Designing a minibinder against a DUF1090 protein

The surface our binder covers is almost entirely helical. One side is rich in glutamate and aspartate, while the other mixes leucine and isoleucine with polar and charged side chains. It belongs to our target, a DUF1090 domain-containing protein from Alcaligenaceae.

Here is the target: MSALDSLFMWLSLISCAAVGDHAWVSRIRPAQAADPACDRKAAEIERQIGYAQGAGNRARLDGLRKALAANRENCTDSRLIEGLKQDIAEQQEEIDALRAEVREKESEGRYDKVKKLERKLADAQQDLKDLQQSLAEMGKP

And here is the starting minibinder, 66 residues long: MSDAELERLVRELQERYPPDEDGAFDMVVYLAEATGGDPRQVRRVLRDQVPRPTRKLLREAWRLLS

Here is the predicted structure of the unmutated complex.
Amino acid sequence: MSALDSLFMWLSLISCAAVGDHAWVSRIRPAQAADPACDRKAAEIERQIGYAQGAGNRARLDGLRKALAANRENCTDSRLIEGLKQDIAEQQEEIDALRAEVREKESEGRYDKVKKLERKLADAQQDLKDLQQSLAEMGKP
Amino acid sequence: MSDAELERLVRELQERYPPDEDGAFDMVVYLAEATGGDPRQVRRVLRDQVPRPTRKLLREAWRLLS
Repeated sequence: MSALDSLFMWLSLISCAAVGDHAWVSRIRPAQAADPACDRKAAEIERQIGYAQGAGNRARLDGLRKALAANRENCTDSRLIEGLKQDIAEQQEEIDALRAEVREKESEGRYDKVKKLERKLADAQQDLKDLQQSLAEMGKP
Repeated sequence: MSDAELERLVRELQERYPPDEDGAFDMVVYLAEATGGDPRQVRRVLRDQVPRPTRKLLREAWRLLS
């Protein structure tokens, strides 16, 4: 009767084709079949190899080639994310330690030290923000 | 490598390499080799000795090289 009824039948046929055999569907995993953060990292390493070649920088080139090989062999987005989460956790530990130092020097009346420590704390908090931004970017398709 | 030895290396590298993307890559090549790729030791030492803009560049280079 209506175009919507015809469209629903057509959509049902498409859904049936997409719900194929489990082994076949596993091999067709549009979002799951790729490691896009690893791919982006590899692309950046390749760019830097080009710059190192153009500059004749052999030490950088050797390091980048090793990094590219390691990426091709072992990189997964899960490993990149885990490493960044560990970096964030370690940065938080440093912030907590700086806060404890601030409290200690405040209790000693050492306000010259407090001022210096608060600048370090602000810097450490900005480093954490940068790491969190990196983590957010890493999860993008 | 001790933290004191790493501190001396970081000072020497900052004198040799400019605080830009290219200099950061060159510094990281030496730092990763010298420390055996121990990012916790490196992060600890860099925090006290290196300005934040340069630390950001070094962190990004480290991620590519490790």

Every structure and outcome here is computed, and none has been confirmed by experiment. At each step, a script makes one or more swaps in the best design so far, which we call the incumbent. Swaps are always in the binder, and they carry forward only when the variant becomes the incumbent.

1. We begin with L64R in helix 4, where the binder's leucine rests against the target's Glu44 and Ile45. Set against the incumbent, the variant's predicted affinity comes out far behind. No reliable bound arrangement emerges, so we have no new contacts to read. Probably this spot needs a compact nonpolar side chain, despite the glutamate nearby.

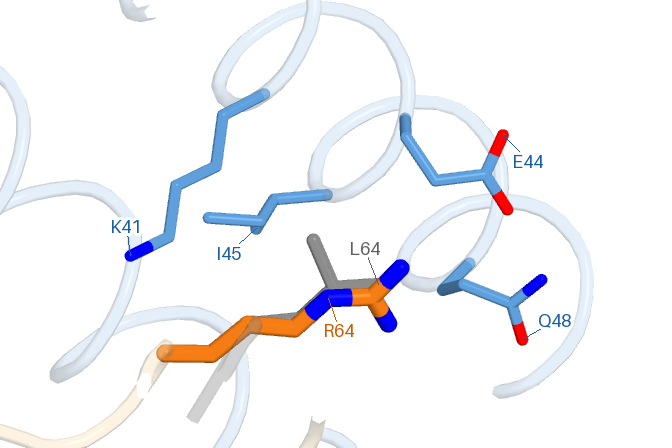
L64R beside target Lys41, Glu44, Ile45 and Gln48, with the old side chain gray, the new one orange and target residues blue. The close-ups each come from a single predicted structure, whose polar contacts are dashed; the text follows the consensus of the predictions, so the two can differ.

2. Next come D26T, L64E and S66D. The binder's Asp26, in helix 2, hydrogen-bonds to target Asn57 and pairs with target Arg60; its Leu64 meets target Glu44 and Ile45, and its terminal Ser66 grazes target Lys41. In the presence of these swaps, predicted binding appears greatly diminished. Again the binder cannot be placed with confidence. We cannot separate the swaps, but losing the leucine is a plausible cause shared with step 1.

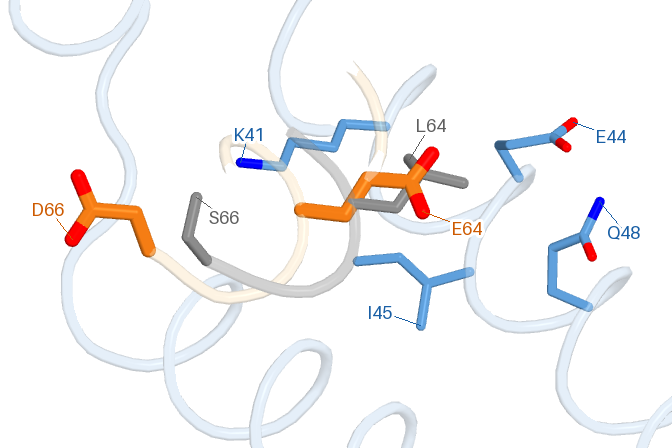
L64E and S66D with target Lys41, Glu44, Ile45 and Gln48.

3. Now we look at R63Q in helix 4, where the arginine makes a backbone hydrogen bond to target Lys41. The predicted call is essentially no change in binding. Glutamine keeps that bond, which makes sense for a contact that uses the main chain. The incumbent stays.

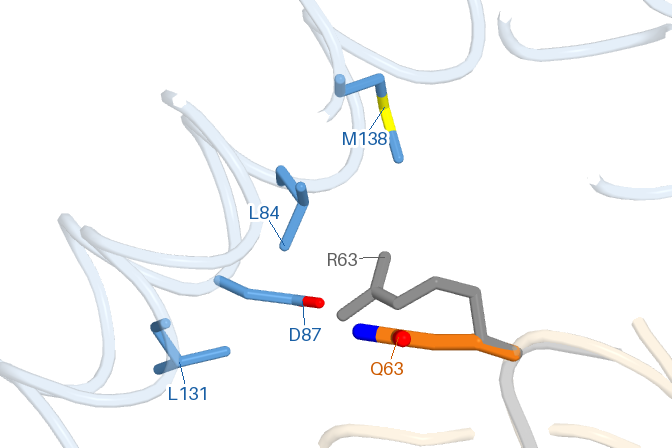
R63Q with target Leu84, Asp87, Leu131 and Met138.

4. This step combines D22L, D26N and R43F. Both helix 2 aspartates form salt bridges with target Arg60, and the arginine, in helix 3, pairs with target Asp87 and Glu90. As long as these swaps are included, the binder is expected to underperform the incumbent by a wide margin. Its Leu22 lies against target Tyr51, its Asn26 keeps the hydrogen bond to target Asn57 and touches target Arg60, and its Phe43 finds no lasting partner. Removing charge pairs on both sides of the site probably hurts, though no single swap can be blamed.

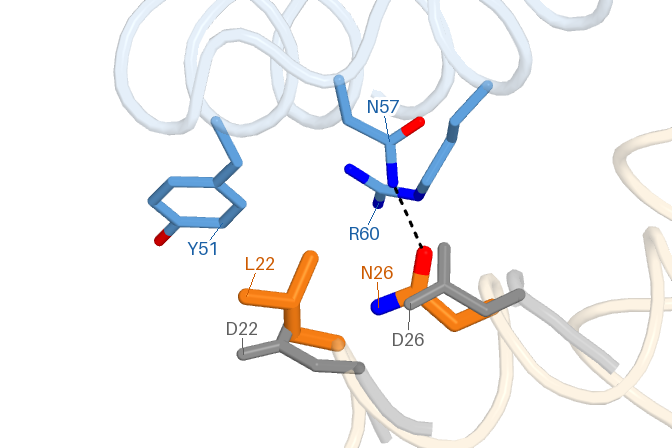
D26N and D22L with target Tyr51, Asn57 and Arg60.

5. R47Q changes a helix 3 arginine that lies along target Glu94 and forms a salt bridge with it. When you put R47Q into the binder, predicted affinity rises, and the variant becomes the incumbent. The glutamine hydrogen-bonds to target Gln91 and sits against target Ala124. Elsewhere, binder Phe25 reaches target Leu64, while binder Arg40 loses its bridge to target Glu90. A shorter, neutral side chain may simply fit better between these target helices.

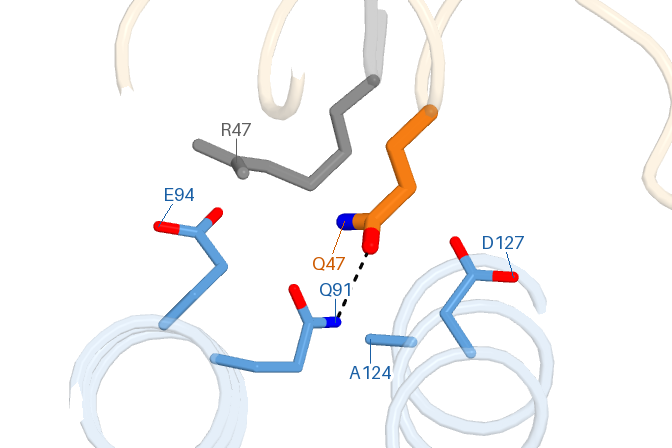
R47Q with target Gln91, Glu94, Ala124 and Asp127.

6. P39K replaces a helix 3 proline that has no consistent contact with the target. In the P39K variant, the modelled bond with the target is stronger than in the incumbent, so we carry it forward alongside R47Q. The lysine reaches target Asp87 and forms a salt bridge, and binder Arg44 settles against target Glu94. The likely benefit is that an idle position now offers positive charge to an acidic surface.

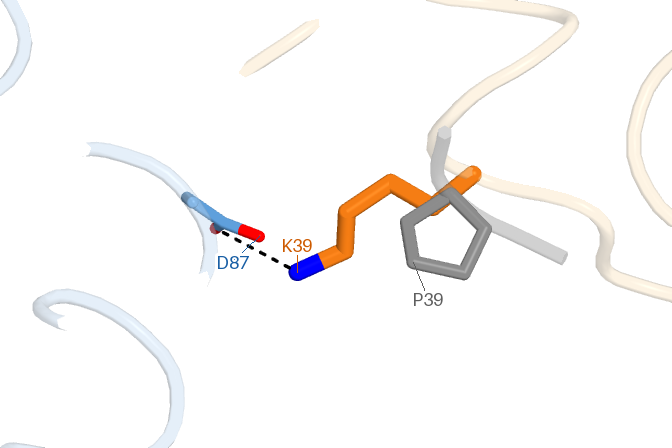
P39K with target Asp87.

7. D22A trims the helix 2 aspartate that holds target Arg60 through a salt bridge, close packing and a backbone hydrogen bond. The variant's computed affinity comes out about even with the incumbent's, and we do not keep it. Alanine only brushes that arginine. Apparently the aspartate contributes less than its contacts suggest, perhaps because binder Asp26 pairs with the same partner.

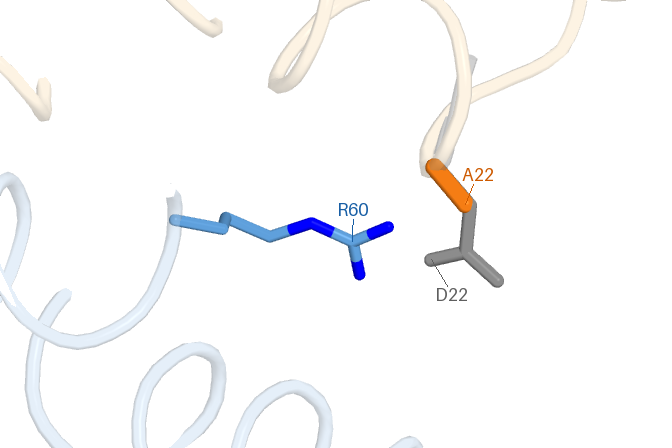
D22A with target Arg60.

8. R55E reverses the charge of a helix 4 arginine paired with target Asp127. With R55E present, modelled binding appears sharply diminished. The glutamate makes no stable contact, and across the interface binder Asp22 and Asp26 lose interactions with target Arg60. Binder Arg52 picks up target Asp127, without rescuing the design. Repulsion from the acidic surface may be shifting the whole binder.

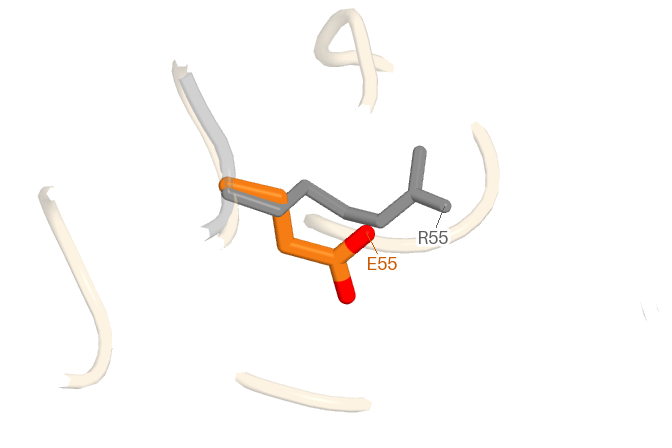
R55E, with the old binder laid onto the new pose and no target residue close enough to draw.

9. We turn to S66H at the binder's tail, where serine now makes a backbone hydrogen bond to target Lys41. The prediction is that it does next to nothing to binding, and serine stays. Histidine only skims the lysine, which suggests that this terminal hydrogen bond is worth little.

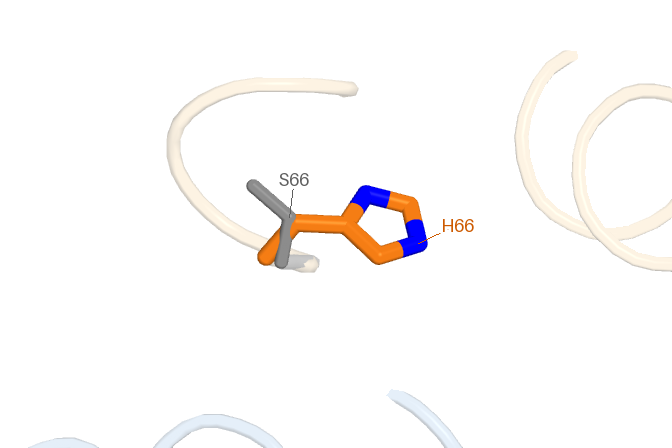
S66H, with no target residue close enough to draw.

10. K56R alters a helix 4 lysine that leans on target Asp130. With K56R included, the binder is predicted to track the incumbent closely, so lysine remains. Arginine leans on the same aspartate and adds no salt bridge. Either long, positive side chain seems to serve.

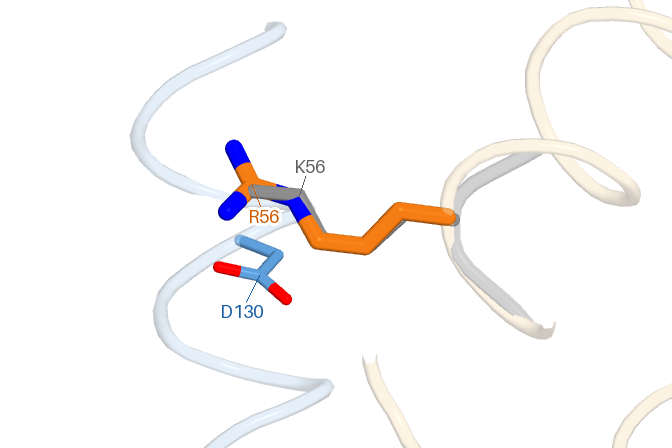
K56R with target Asp130.

11. D22E lengthens the helix 2 aspartate that engages target Arg60. When you put it in, computed affinity holds, and the incumbent stands. Glutamate keeps the packing and the salt bridge but lacks the backbone hydrogen bond. Since alanine also fares about the same, the details of this pairing probably matter little.

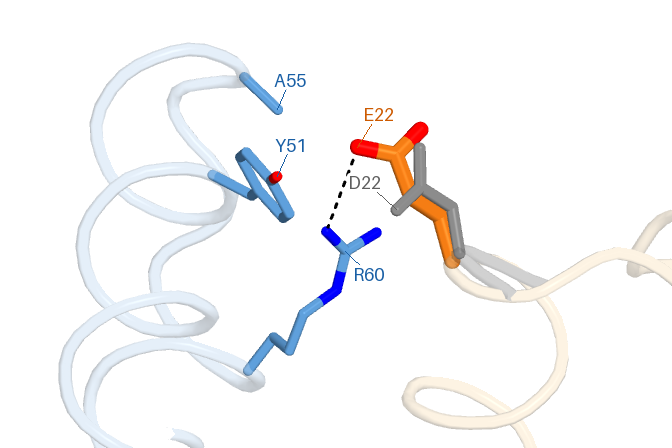
D22E with target Tyr51, Ala55 and Arg60.

12. E60R replaces a helix 4 glutamate that sits near the like charge of target Glu44. In this variant, the predicted bond is about as strong as in the incumbent, which we keep. The new arginine forms a salt bridge with target Glu44, but binder Arg63 loses its own bridge to that residue. We may just be trading one partner for another.

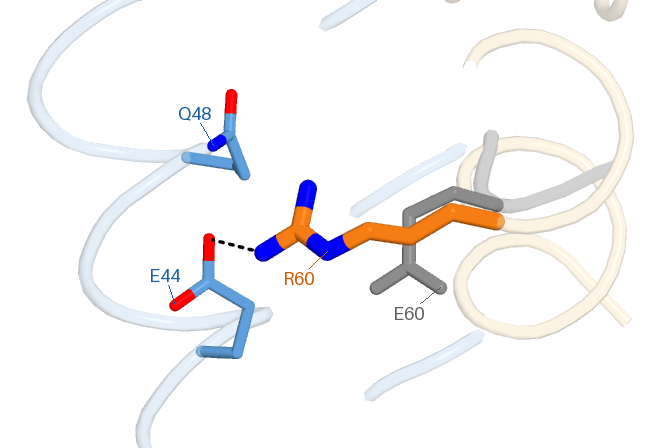
E60R with target Glu44 and Gln48.

13. R52H changes a helix 4 arginine that touches target Gln126 and pairs with target Asp130. Set against the incumbent, its predicted affinity comes out even, and the swap is left behind. Histidine contacts both residues and hydrogen-bonds to the aspartate, so a full positive charge seems optional here.

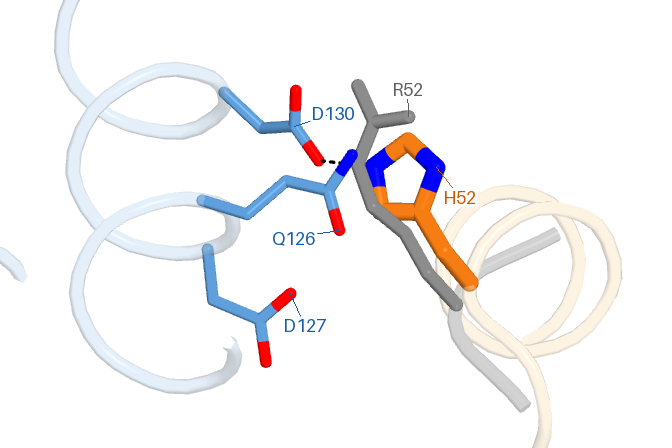
R52H with target Gln126, Asp127 and Asp130.

14. Here we have E7A in helix 1, F25I in helix 2 and Q41F in helix 3. Of the old residues, only the phenylalanine steadily touches the target, at Gln48, Arg60 and Leu64. In the presence of these swaps, computed binding appears diminished. Isoleucine keeps the first two partners but misses target Leu64, and the other new residues make no regular contact. Binder Arg40 also loses its bridge to target Glu93. Looser packing could contribute, but the cause is not isolated.

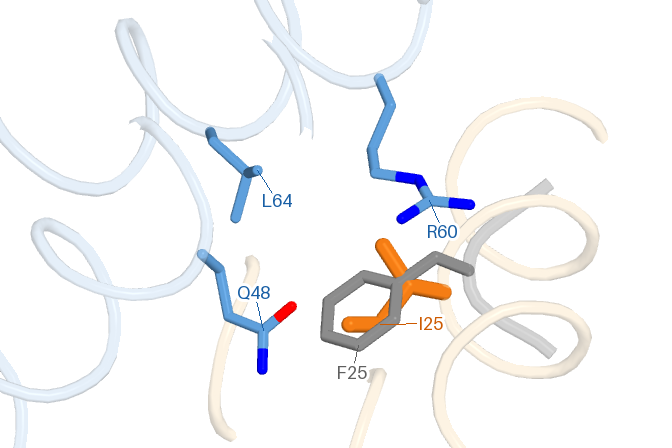
F25I with target Gln48, Arg60 and Leu64.

15. Consider R40E, R43K and R59K. In helix 3, binder Arg40 meets target Glu90 and Glu93, and binder Arg43 pairs with target Asp87 and Glu90; in helix 4, binder Arg59 pairs with target Asp127. The predicted call is reduced binding. The new Glu40 faces the like charge of target Glu90, the new Lys43 turns to target Gln91 and Glu94, and the new Lys59 scarcely reaches target Asp127 and Leu131. Repulsion and shorter reach are both plausible causes, and we cannot tell them apart.

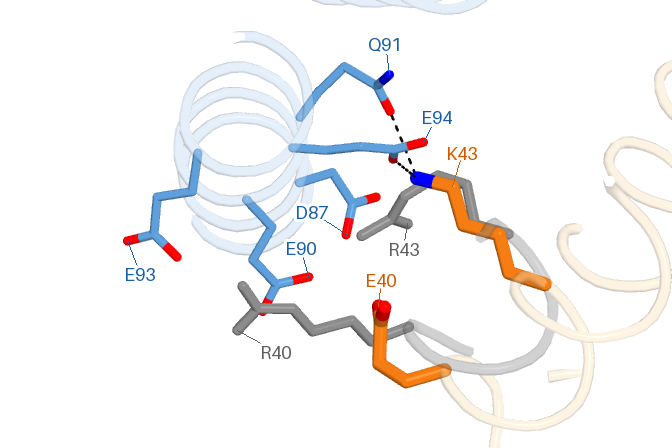
R43K and R40E with target Asp87, Glu90, Gln91, Glu93 and Glu94.

16. D22A, F25I and V29L all fall in helix 2. The aspartate pairs with target Arg60, the phenylalanine covers target Gln48, Arg60 and Leu64, and the valine just grazes that arginine. As long as these swaps are included, the binder is expected to outbind the incumbent, and all three carry forward. This time isoleucine keeps all the phenylalanine's partners. Alanine brushes target Arg60, leucine lightly touches target Ala59, Arg60 and Gly63, and binder Glu21 gains a salt bridge to target Arg47. Perhaps the larger leucine complements the smaller isoleucine, but V29L is never tested alone, so the credit belongs to the combination.

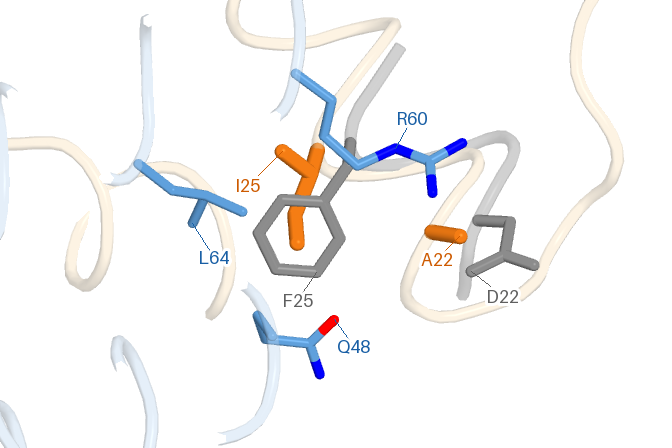
F25I and D22A with target Gln48, Arg60 and Leu64.

17. R52V replaces the helix 4 arginine that now hydrogen-bonds to target Gln126 and pairs with target Asp130. When you put valine there, predicted affinity holds, and the incumbent is unchanged. Valine nestles against target Asp123 and Gln126 with no polar bonds. Together with histidine, it suggests that modest packing is enough at this position.

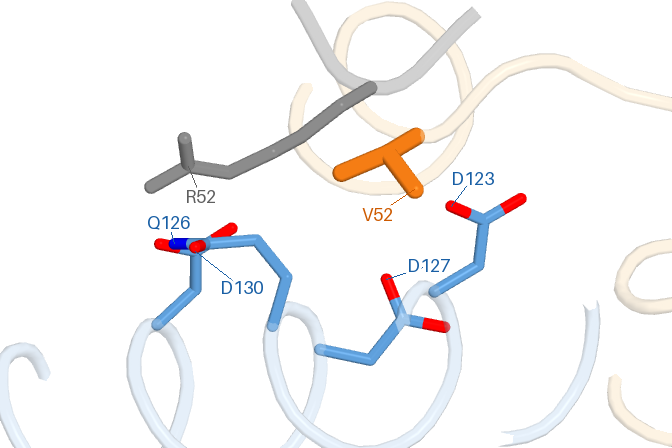
R52V with target Asp123, Gln126, Asp127 and Asp130.

18. R55F puts an aromatic ring in place of the helix 4 arginine paired with target Asp127. In this variant, the modelled bond with the target is weaker than in the incumbent. The ring rests on the aspartate but cannot answer its charge, and binder Arg52 again takes up the pairing without making good the loss. A neutral residue is worse here and a negative one far worse, so positive charge is probably what counts.

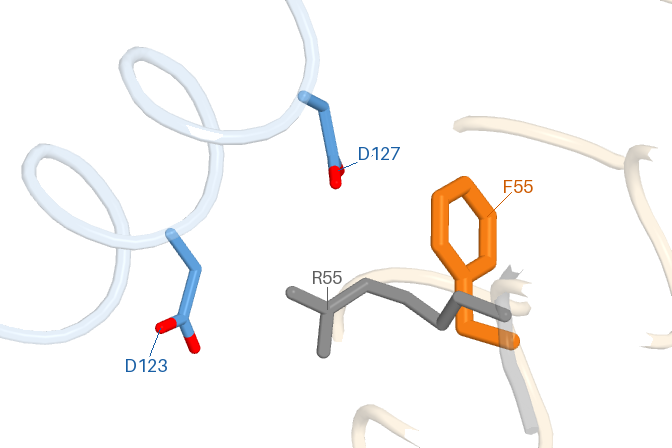
R55F with target Asp123 and Asp127.

The best design overall is the one from step 16, carrying D22A, F25I, V29L, P39K and R47Q. It is predicted to bind far better than the start, and its interface is modelled with confidence.

Here is its sequence: MSDAELERLVRELQERYPPDEAGAIDMVLYLAEATGGDKRQVRRVLQDQVPRPTRKLLREAWRLLS

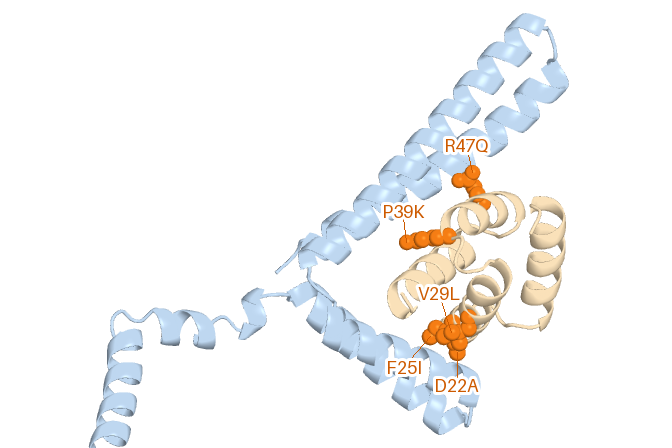
The final complex, with the target pale blue, the binder pale orange and side chains that differ from the start as orange spheres.

So what does this target want? Along its acidic side, the predictions favor well-placed positive charge, most clearly binder Arg55 against target Asp127 and binder Lys39 against target Asp87. They also favor keeping the binder's Arg40, Arg43 and Arg59, though that evidence comes from combined swaps. At binder position 47, they prefer glutamine, reaching target Gln91 and Ala124, over arginine.

On the other side, they favor nonpolar packing: binder Leu64 against target Glu44 and Ile45, and binder Ile25, accompanied by Ala22 and Leu29, against target Gln48, Arg60 and Leu64. Binder Asp26 retains the salt bridge to target Arg60 and looks worth keeping, although it is never changed alone.

Binder positions 22, 52, 56, 60, 63 and 66 tolerate the single swaps tried. What the predictions advise against is a charge at binder position 64, the loss of positive charge at 55, an acidic residue facing the acidic helices, and stripping away several salt bridges at once.